The binder covered a surface of the target where a largely hydrophobic helix face met the edge of a strand and a loop carrying positive charges. The target was a DUF1659 domain-containing protein from Desulfuribacillus, possibly just one domain of it.

Target sequence: MAVISDRIDTRVALVLNVGLDEKGNMKLSKKTYSRIKPAVTDEAIFNVANAIASLQDFELHGVERLDTNALDLE

Starting binder sequence: QLLSSSEEKSLKRKARKLTRKLRRRYRKLLRKYRRRKRRGEDDGEELEEEIESLRLILKAFKRLVRFFRTGKMSASEFVEILEDFEIFVEALER

Predicted starting complex, target first:
């Protein structure tokens, strides 16, 4: 008996530095791309995220990839 | 110049095709949002966030294409990032 794992969905989040809040702390904005085909590569994600931030004069604070796996029995 | 005229034409064609895909998806979501709002339906923050995320990538890609067309980005730089954009955008078509 074996457990099967199937990656069925991917989400990508860009964490952007959009300035300062009222207390003078870094204000972060998370922009999410949902329902992405899992075959997308980490390289494409990272490079597109950097291009998006750079071309809009935002600093890219972070890039996150979240995958959803369906687990089942063979 | 390192690219032939044929190669440059191909790059511009790919860029136009990708721009059209992004615009079509953005307009589809925007129409869905407006329809639900007119009907008084609670569409939730998820749809608004999806629209804003698509707006960001569309805006970024349009600037990328402009940088290439105005010589602010080399052809080799454009080829590399266009490939990454194609991979990412094709993944959005679920």
């Amino acid at each position: 008996m074996a457990v099967i794992s199937d990656r069925i969905d991917t989400r990508v989040a860009l964490v952007l530095n959009v300035g300062l809040d009222e207390k003078g702390n870094m204000k972060l904005s998370k922009k999410t791309y949902s329902r992405i085909k899992p075959a997308v590569t980490d390289e494409a994600i990272f490079n597109v995220a950097n291009a998006i931030a750079s071309l809009q004069d935002f600093e890219l604070h972070g890039v996150e990839r979240l995958d959803t796996n369906a687990l089942d029995l063979e | 110049q390192l690219l032939s005229s044929s190669e440059e034409k191909s790059l511009k064609r790919k860029a136009r095709k990708l721009t059209r895909k992004l615009r079509r998806r953005y307009r589809k979501l925007l129409r869905k949002y407006r329809r639900r709002k007119r009907r008084g339906e609670d569409d939730g923050e998820e749809l608004e966030e999806e629209i804003e995320s698509l707006r960001l990538i569309l805006k970024a890609f349009k600037r990328l294409v402009r940088f290439f067309r105005t010589g602010k980005m080399s052809a080799s730089e454009f080829v590399e990032i266009l490939e990454d954009f194609e991979i990412f955008v094709e993944a959005l078509e679920r």

The 94-residue minibinder reached this surface with its second and third helices and its tail. Each variant was made from the working design, the best one so far, and every mutation was in the binder. All structures and effects on binding were computed, and none was tested by experiment.

## Variant 1

A60K/R63E/F88I/A91E replaced four interface residues. A60 had touched target I52, R63 target L55, F88 target Y33, I36, I45 and V48, and A91 target K37 and V40. Predicted binding trailed far behind that of the working design. No reliable bound arrangement emerged. New charges beside hydrophobic surface may have hurt, as may losing the ring.

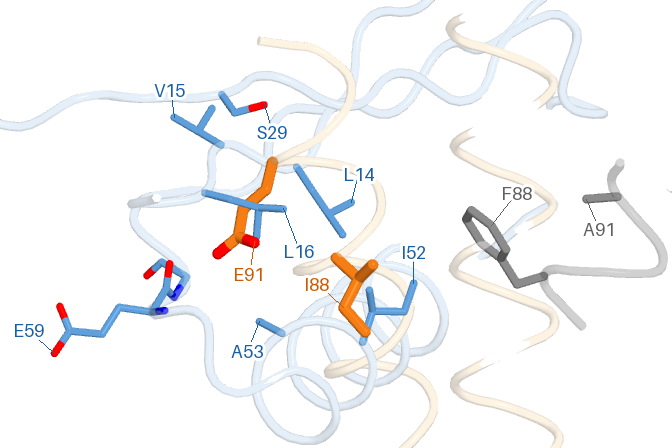
F88I and A91E, overlaid on the earlier pose near target L14, L16 and I52, with old side chains gray, new ones orange and target residues blue. Each close-up shows one of several predicted models, with close polar atoms joined by dashes; the discussion ignores those that don't recur across predictions.

## Variant 2

E52V/A60L/F85W/A91F altered residues that had rested on target K31 (E52), I52 (A60), V48 and A51 (F85), and K37 and V40 (A91). The variant was predicted to bind much less strongly than the working design. Its placement was uncertain. Three side chains had grown, so crowding was a plausible cause.

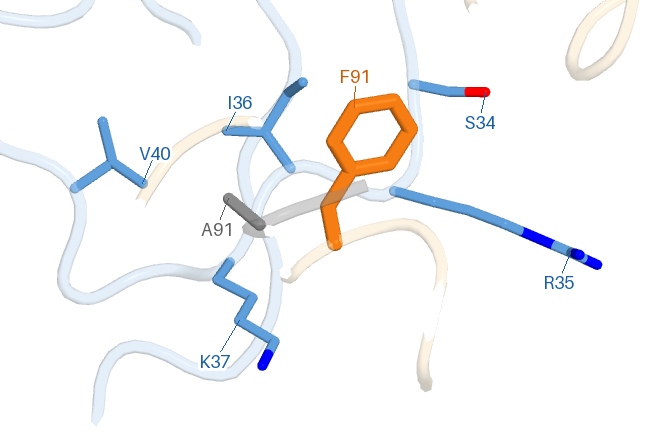
A91F beside target I36, K37 and V40.

## Variant 3

In L64I/F85S/A91M/E93D, the outgoing L64 had met target L55, F85 target V48 and A51, and A91 target K37 and V40, while E93 had grazed target K37. Predicted binding fell sharply, and no dependable complex was modeled. Serine could hardly cover the hydrophobic surface that phenylalanine had, though its effect was not isolated.

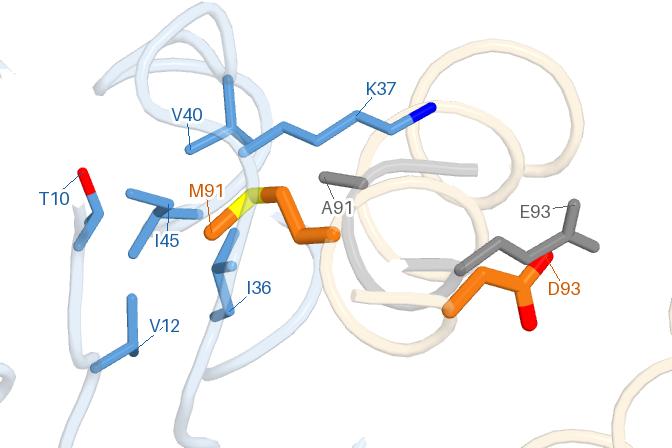
A91M and E93D, overlaid on the earlier pose near target I36, K37 and V40.

## Variant 4

F88L exchanged the ring that lay against target Y33, I36, I45 and V48. Predicted affinity was lower than the working design's. Leucine kept only the V48 contact, and gains elsewhere, including a salt bridge from binder E46 to target R11, did not compensate. Hydrophobicity alone seemed insufficient without the ring's reach.

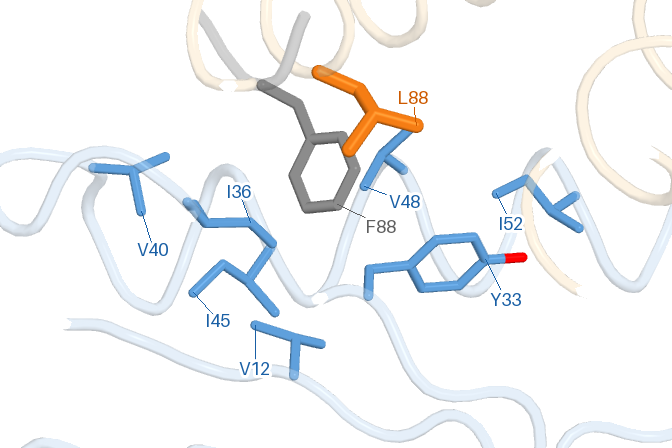
F88L among target Y33, I36, I45 and V48.

## Variant 5

L64I changed the branching of a side chain that had rested on target L55. Binding came out about equal in the prediction, and the working design was kept. Isoleucine only brushed target A51, suggesting that the original contact had contributed little.

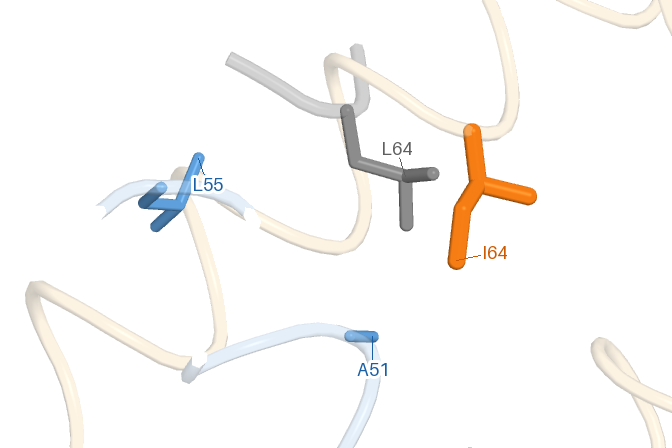
L64I near target A51 and L55.

## Variant 6

D42P/E50D/S53A/E93K altered two residues without steady contacts, D42 and E50. S53 had hydrogen-bonded to target T32 and Y33, and E93 had grazed target K37. Predicted binding surpassed that of the working design, and all four mutations were carried forward.

Binder D50 lay against target Y33 and hydrogen-bonded to both the side chain and backbone of target S34. Binder K93 took over from R94 the salt bridge to target D9, made a backbone hydrogen bond with target R35, and lay along target R35, I36 and K37. A53 still touched target Y33, while P42 stayed clear. The new polar pairings probably outweighed the serine's lost bonds, but no mutation could be credited alone.

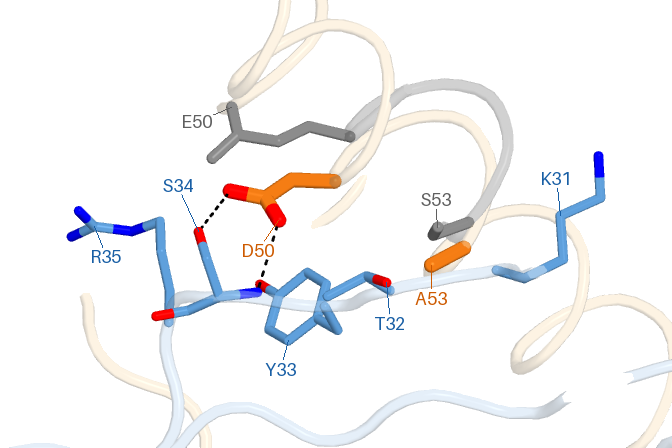
S53A and E50D beside target T32, Y33, S34 and R35.

## Variant 7

Before E52K/D84T/I87L/F88A, E52 had skimmed target K31, D84 had hydrogen-bonded to target N47, D84 and I87 had touched target A44, and F88 had met target I36, I45 and V48. The variant was expected to bind far less strongly than the working design. It had no trustworthy pose, consistent with the earlier cost of shrinking F88, though the other mutations may have contributed.

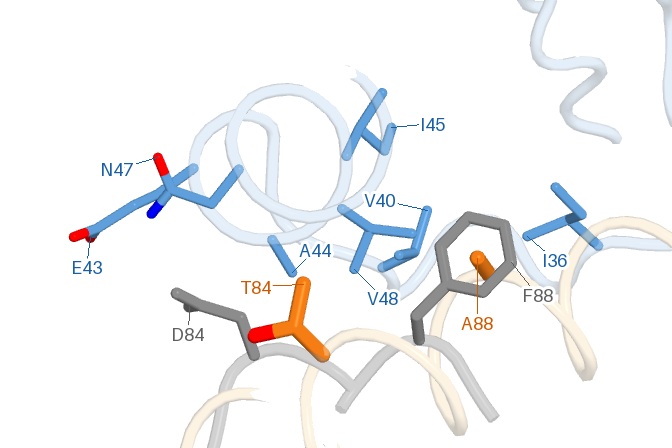
F88A and D84T, overlaid on the earlier pose near target I36, A44, N47 and V48.

## Variant 8

I57R put a charge where isoleucine had contacted target I52. Predicted binding dropped steeply. The binder adopted a different pose, with R57 forming a salt bridge to target D57. Arginine was probably hard to accommodate on the hydrophobic face, and a salt bridge in a rearranged complex was no sign of progress.

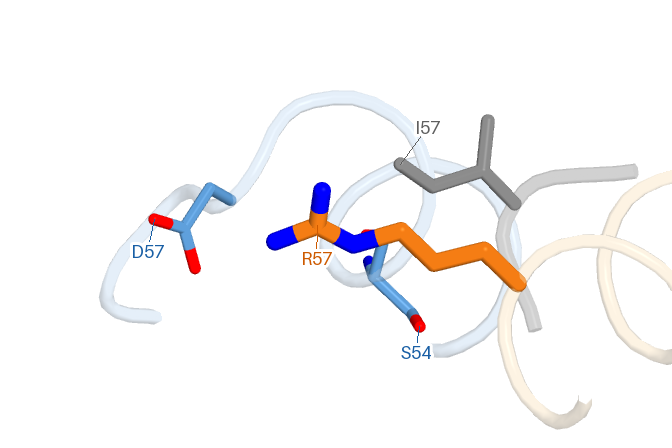
I57R near target S54 and D57, with the old binder overlaid on the new pose.

## Variant 9

F88T replaced only the ring touching target I36, I45 and V48. Predicted affinity was far below the working design's, and the binder could not be placed with confidence. Threonine, smaller and more polar than leucine, presumably left even more of this greasy patch uncovered.

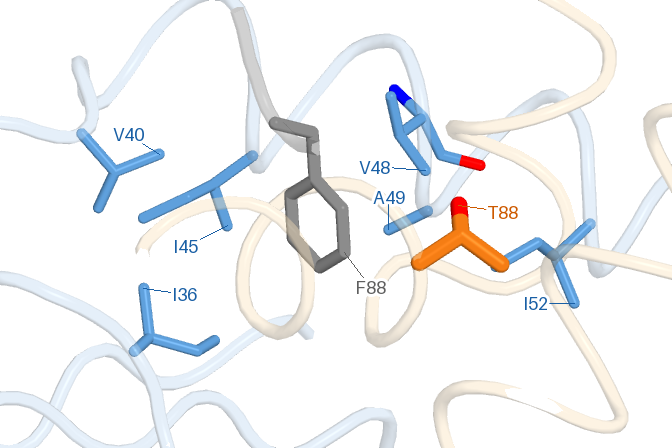
F88T, overlaid on the earlier pose near target I36, I45 and V48.

## Variant 10

A53G/R94D removed a methyl group resting on target Y33 and reversed the charge of the last residue, whose backbone bonded to target R35. Modeled binding came out stronger, and the pair joined the working design.

G53 hardly touched target Y33, and D94 kept the backbone bond. Binder K59, A60 and R63 gained contacts with target L55, A51 and S54, respectively, while I81 lost its hold on target A51. Glycine may have let the helix settle differently, or aspartate may have suited the positive loop; the two were not separated.

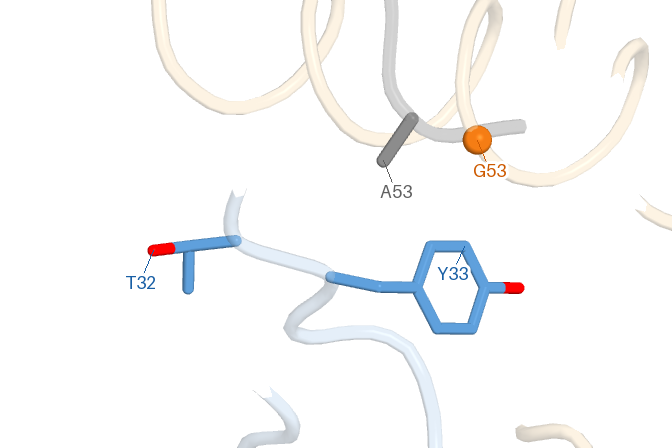
A53G beside target T32 and Y33.

## Variant 11

T19I/K28Q/A60N/D84A changed two first-helix residues without steady contacts, along with A60, which had touched target A51, I52 and L55, and D84, which had hydrogen-bonded to target N47. Predicted binding lagged far behind that of the working design. N60 gained a hydrogen bond to target Q56, but A84 barely reached the target. Losing the N47 bond or burying a polar amide could have been responsible.

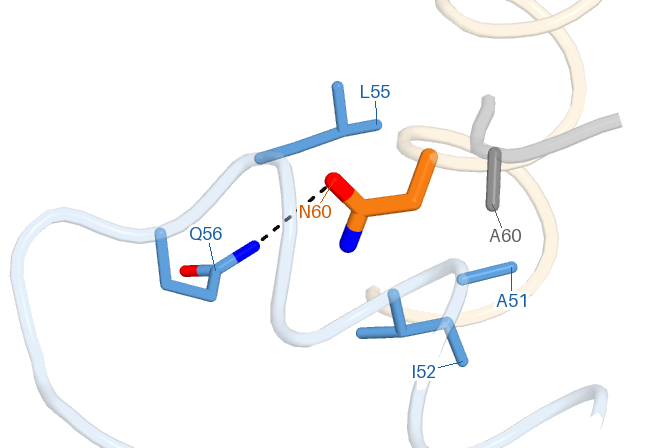
A60N among target A51, I52, L55 and Q56.

## Variant 12

E49M/D50S/D84G/L92A replaced the aspartates bonded to target S34 (D50) and N47 (D84). E49 had skimmed target T32, and L92 had touched target Y33. The variant was predicted to bind much more weakly than the working design, with no convincing pose. Several contacts were at risk together, and glycine may also have loosened the third helix.

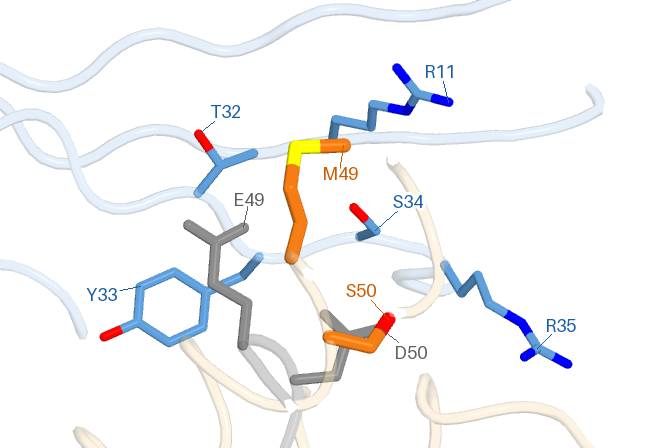
D50S and E49M near target T32, Y33, S34 and R35.

## Variant 13

In L29S/D50Q/A60R/F88N, L29 had touched target R35, D50 target Y33 through R35, A60 target A51, I52 and L55, and F88 target I36, A44, I45 and V48. Computed binding went down heavily, and the complex was poorly defined. Polar groups at binder positions 60 and 88 likely clashed with their hydrophobic surroundings.

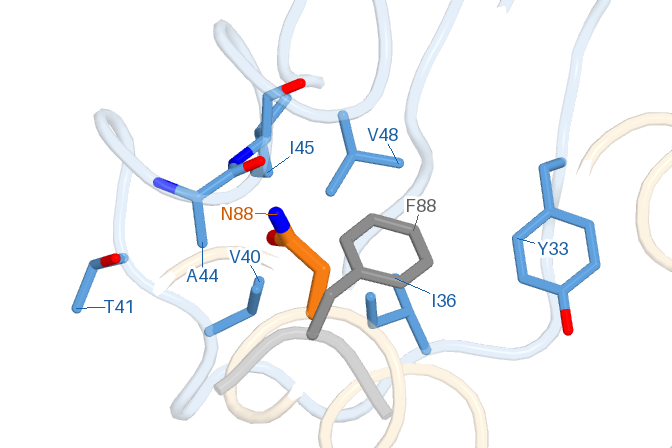
F88N, overlaid on the earlier pose near target I36, A44, I45 and V48.

## Variant 14

Before R63K/L64F/I87A/A91G, R63 had bonded to the backbone of target S54, L64 had brushed target A51, I87 had met target A44, and A91 had rested on target I36 and V40. Predicted affinity was much lower than the working design's. K63 lost the hydrogen bond, A87 barely made contact, and G91 kept only its backbone bond to target K37. F64 reached target A51 and L55, apparently too little compensation.

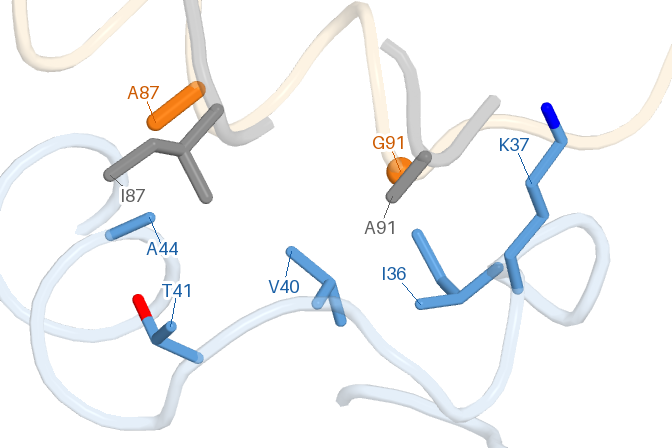
A91G and I87A near target I36, K37, V40 and A44.

## Variant 15

F88Y/K93N added a hydroxyl to the ring facing target I36, A44, I45 and V48, and removed the lysine paired with target D9. Predicted binding came out far weaker, and no reliable pose was found. Burying the hydroxyl or losing the salt bridge could each have been costly.

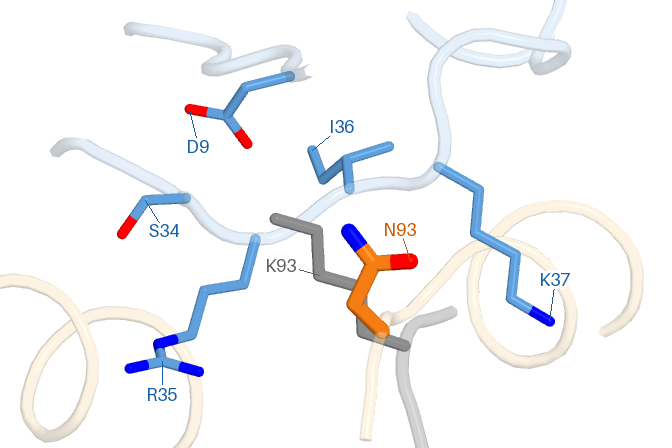
K93N beside target D9, R35, I36 and K37.

## Variant 16

L56V/R63L/F85R/F88Y changed L56, which had met target I52, R63, which had contacted target S54 and L55, and both phenylalanines covering target V48. Predicted binding fell far short of the working design's. The binder's position was unresolved, perhaps because a charge and a hydroxyl had entered the hydrophobic center.

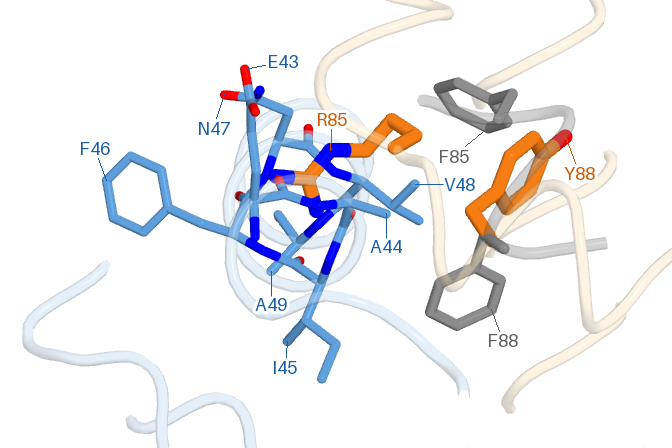
F88Y and F85R, overlaid on the earlier pose near target A44, I45 and V48.

## Variant 17

K32E reversed a first-helix charge that had sat close to the like-charged target R35. The variant was predicted to bind more strongly and became the working design.

Binder E32 formed a salt bridge with target R35, as did D50. The pose shifted, bringing binder L56 onto target K31 and taking I57 off target I52. This single mutation most likely worked by turning repulsion into attraction.

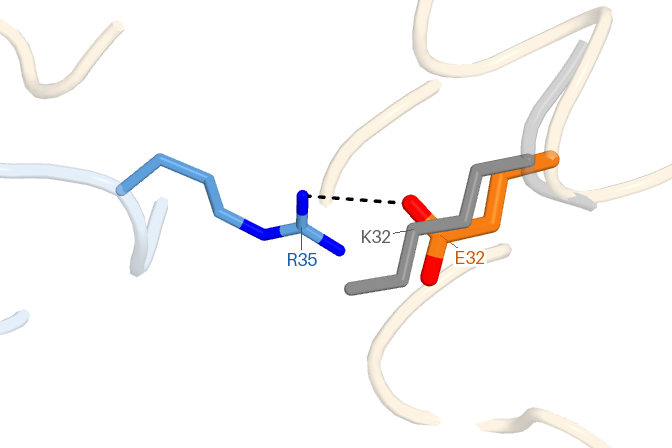
K32E beside target R35, with the old binder overlaid on the new pose.

## Variant 18

A60M/I81K replaced A60, which had touched target I52 and L55, and I81, which had only skimmed target A51, S54 and L55. Predicted binding was essentially flat, so neither mutation was kept. M60 added a contact with target Q56 and K81 met target A51, while binder R63 lost a salt bridge to target D57. Position 60 apparently had room for a flexible nonpolar chain.

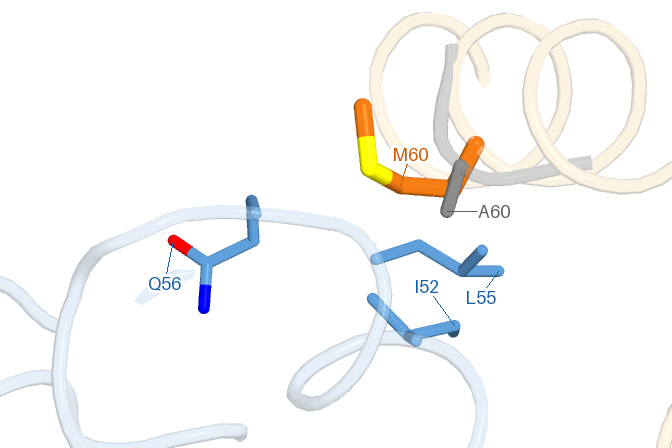
A60M near target I52, L55 and Q56.

## What the predictions favored

Variant 17 was the best design overall, carrying K32E/D42P/E50D/S53G/E93K/R94D. Its interface was modeled confidently, and it was predicted to bind far better than the starting design.

Final binder sequence: QLLSSSEEKSLKRKARKLTRKLRRRYRKLLREYRRRKRRGEPDGEELEEDIEGLRLILKAFKRLVRFFRTGKMSASEFVEILEDFEIFVEALKD

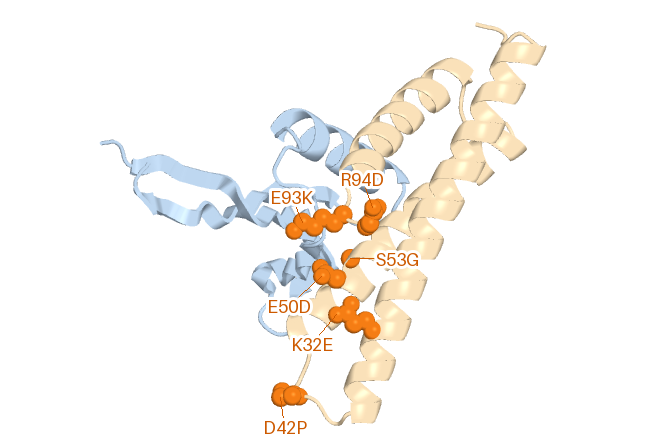
The whole final complex, with the target pale blue, the binder pale orange and side chains differing from the start as orange spheres.

The predictions favored a hydrophobic center, with binder F88 against target I36 and V48, and F85 against target V48, I52 and L55. Evidence was firmest for F88, where leucine and threonine each lowered predicted binding on their own. Binder L56, A60, L64 and F67 extended this cover over target I52 and L55, with some latitude at positions 60 and 64.

Around the center, they favored matched charges and hydrogen bonds. Acidic binder residues at 32 and 50 paired with target R35, and D50 also bonded to target S34. Binder E46, R63 and K93 paired with target R11, D57 and D9, respectively. Binder A91 and K93 held the target loop through backbone bonds. Keeping D84 near target N47 and a small alanine at 91 also seemed prudent, although both were changed only in combinations.

The models argued against shrinking F88, putting arginine at binder position 57, and leaving a positive charge at position 32 facing target R35. Less directly, they discouraged polar side chains at binder positions 60 and 85.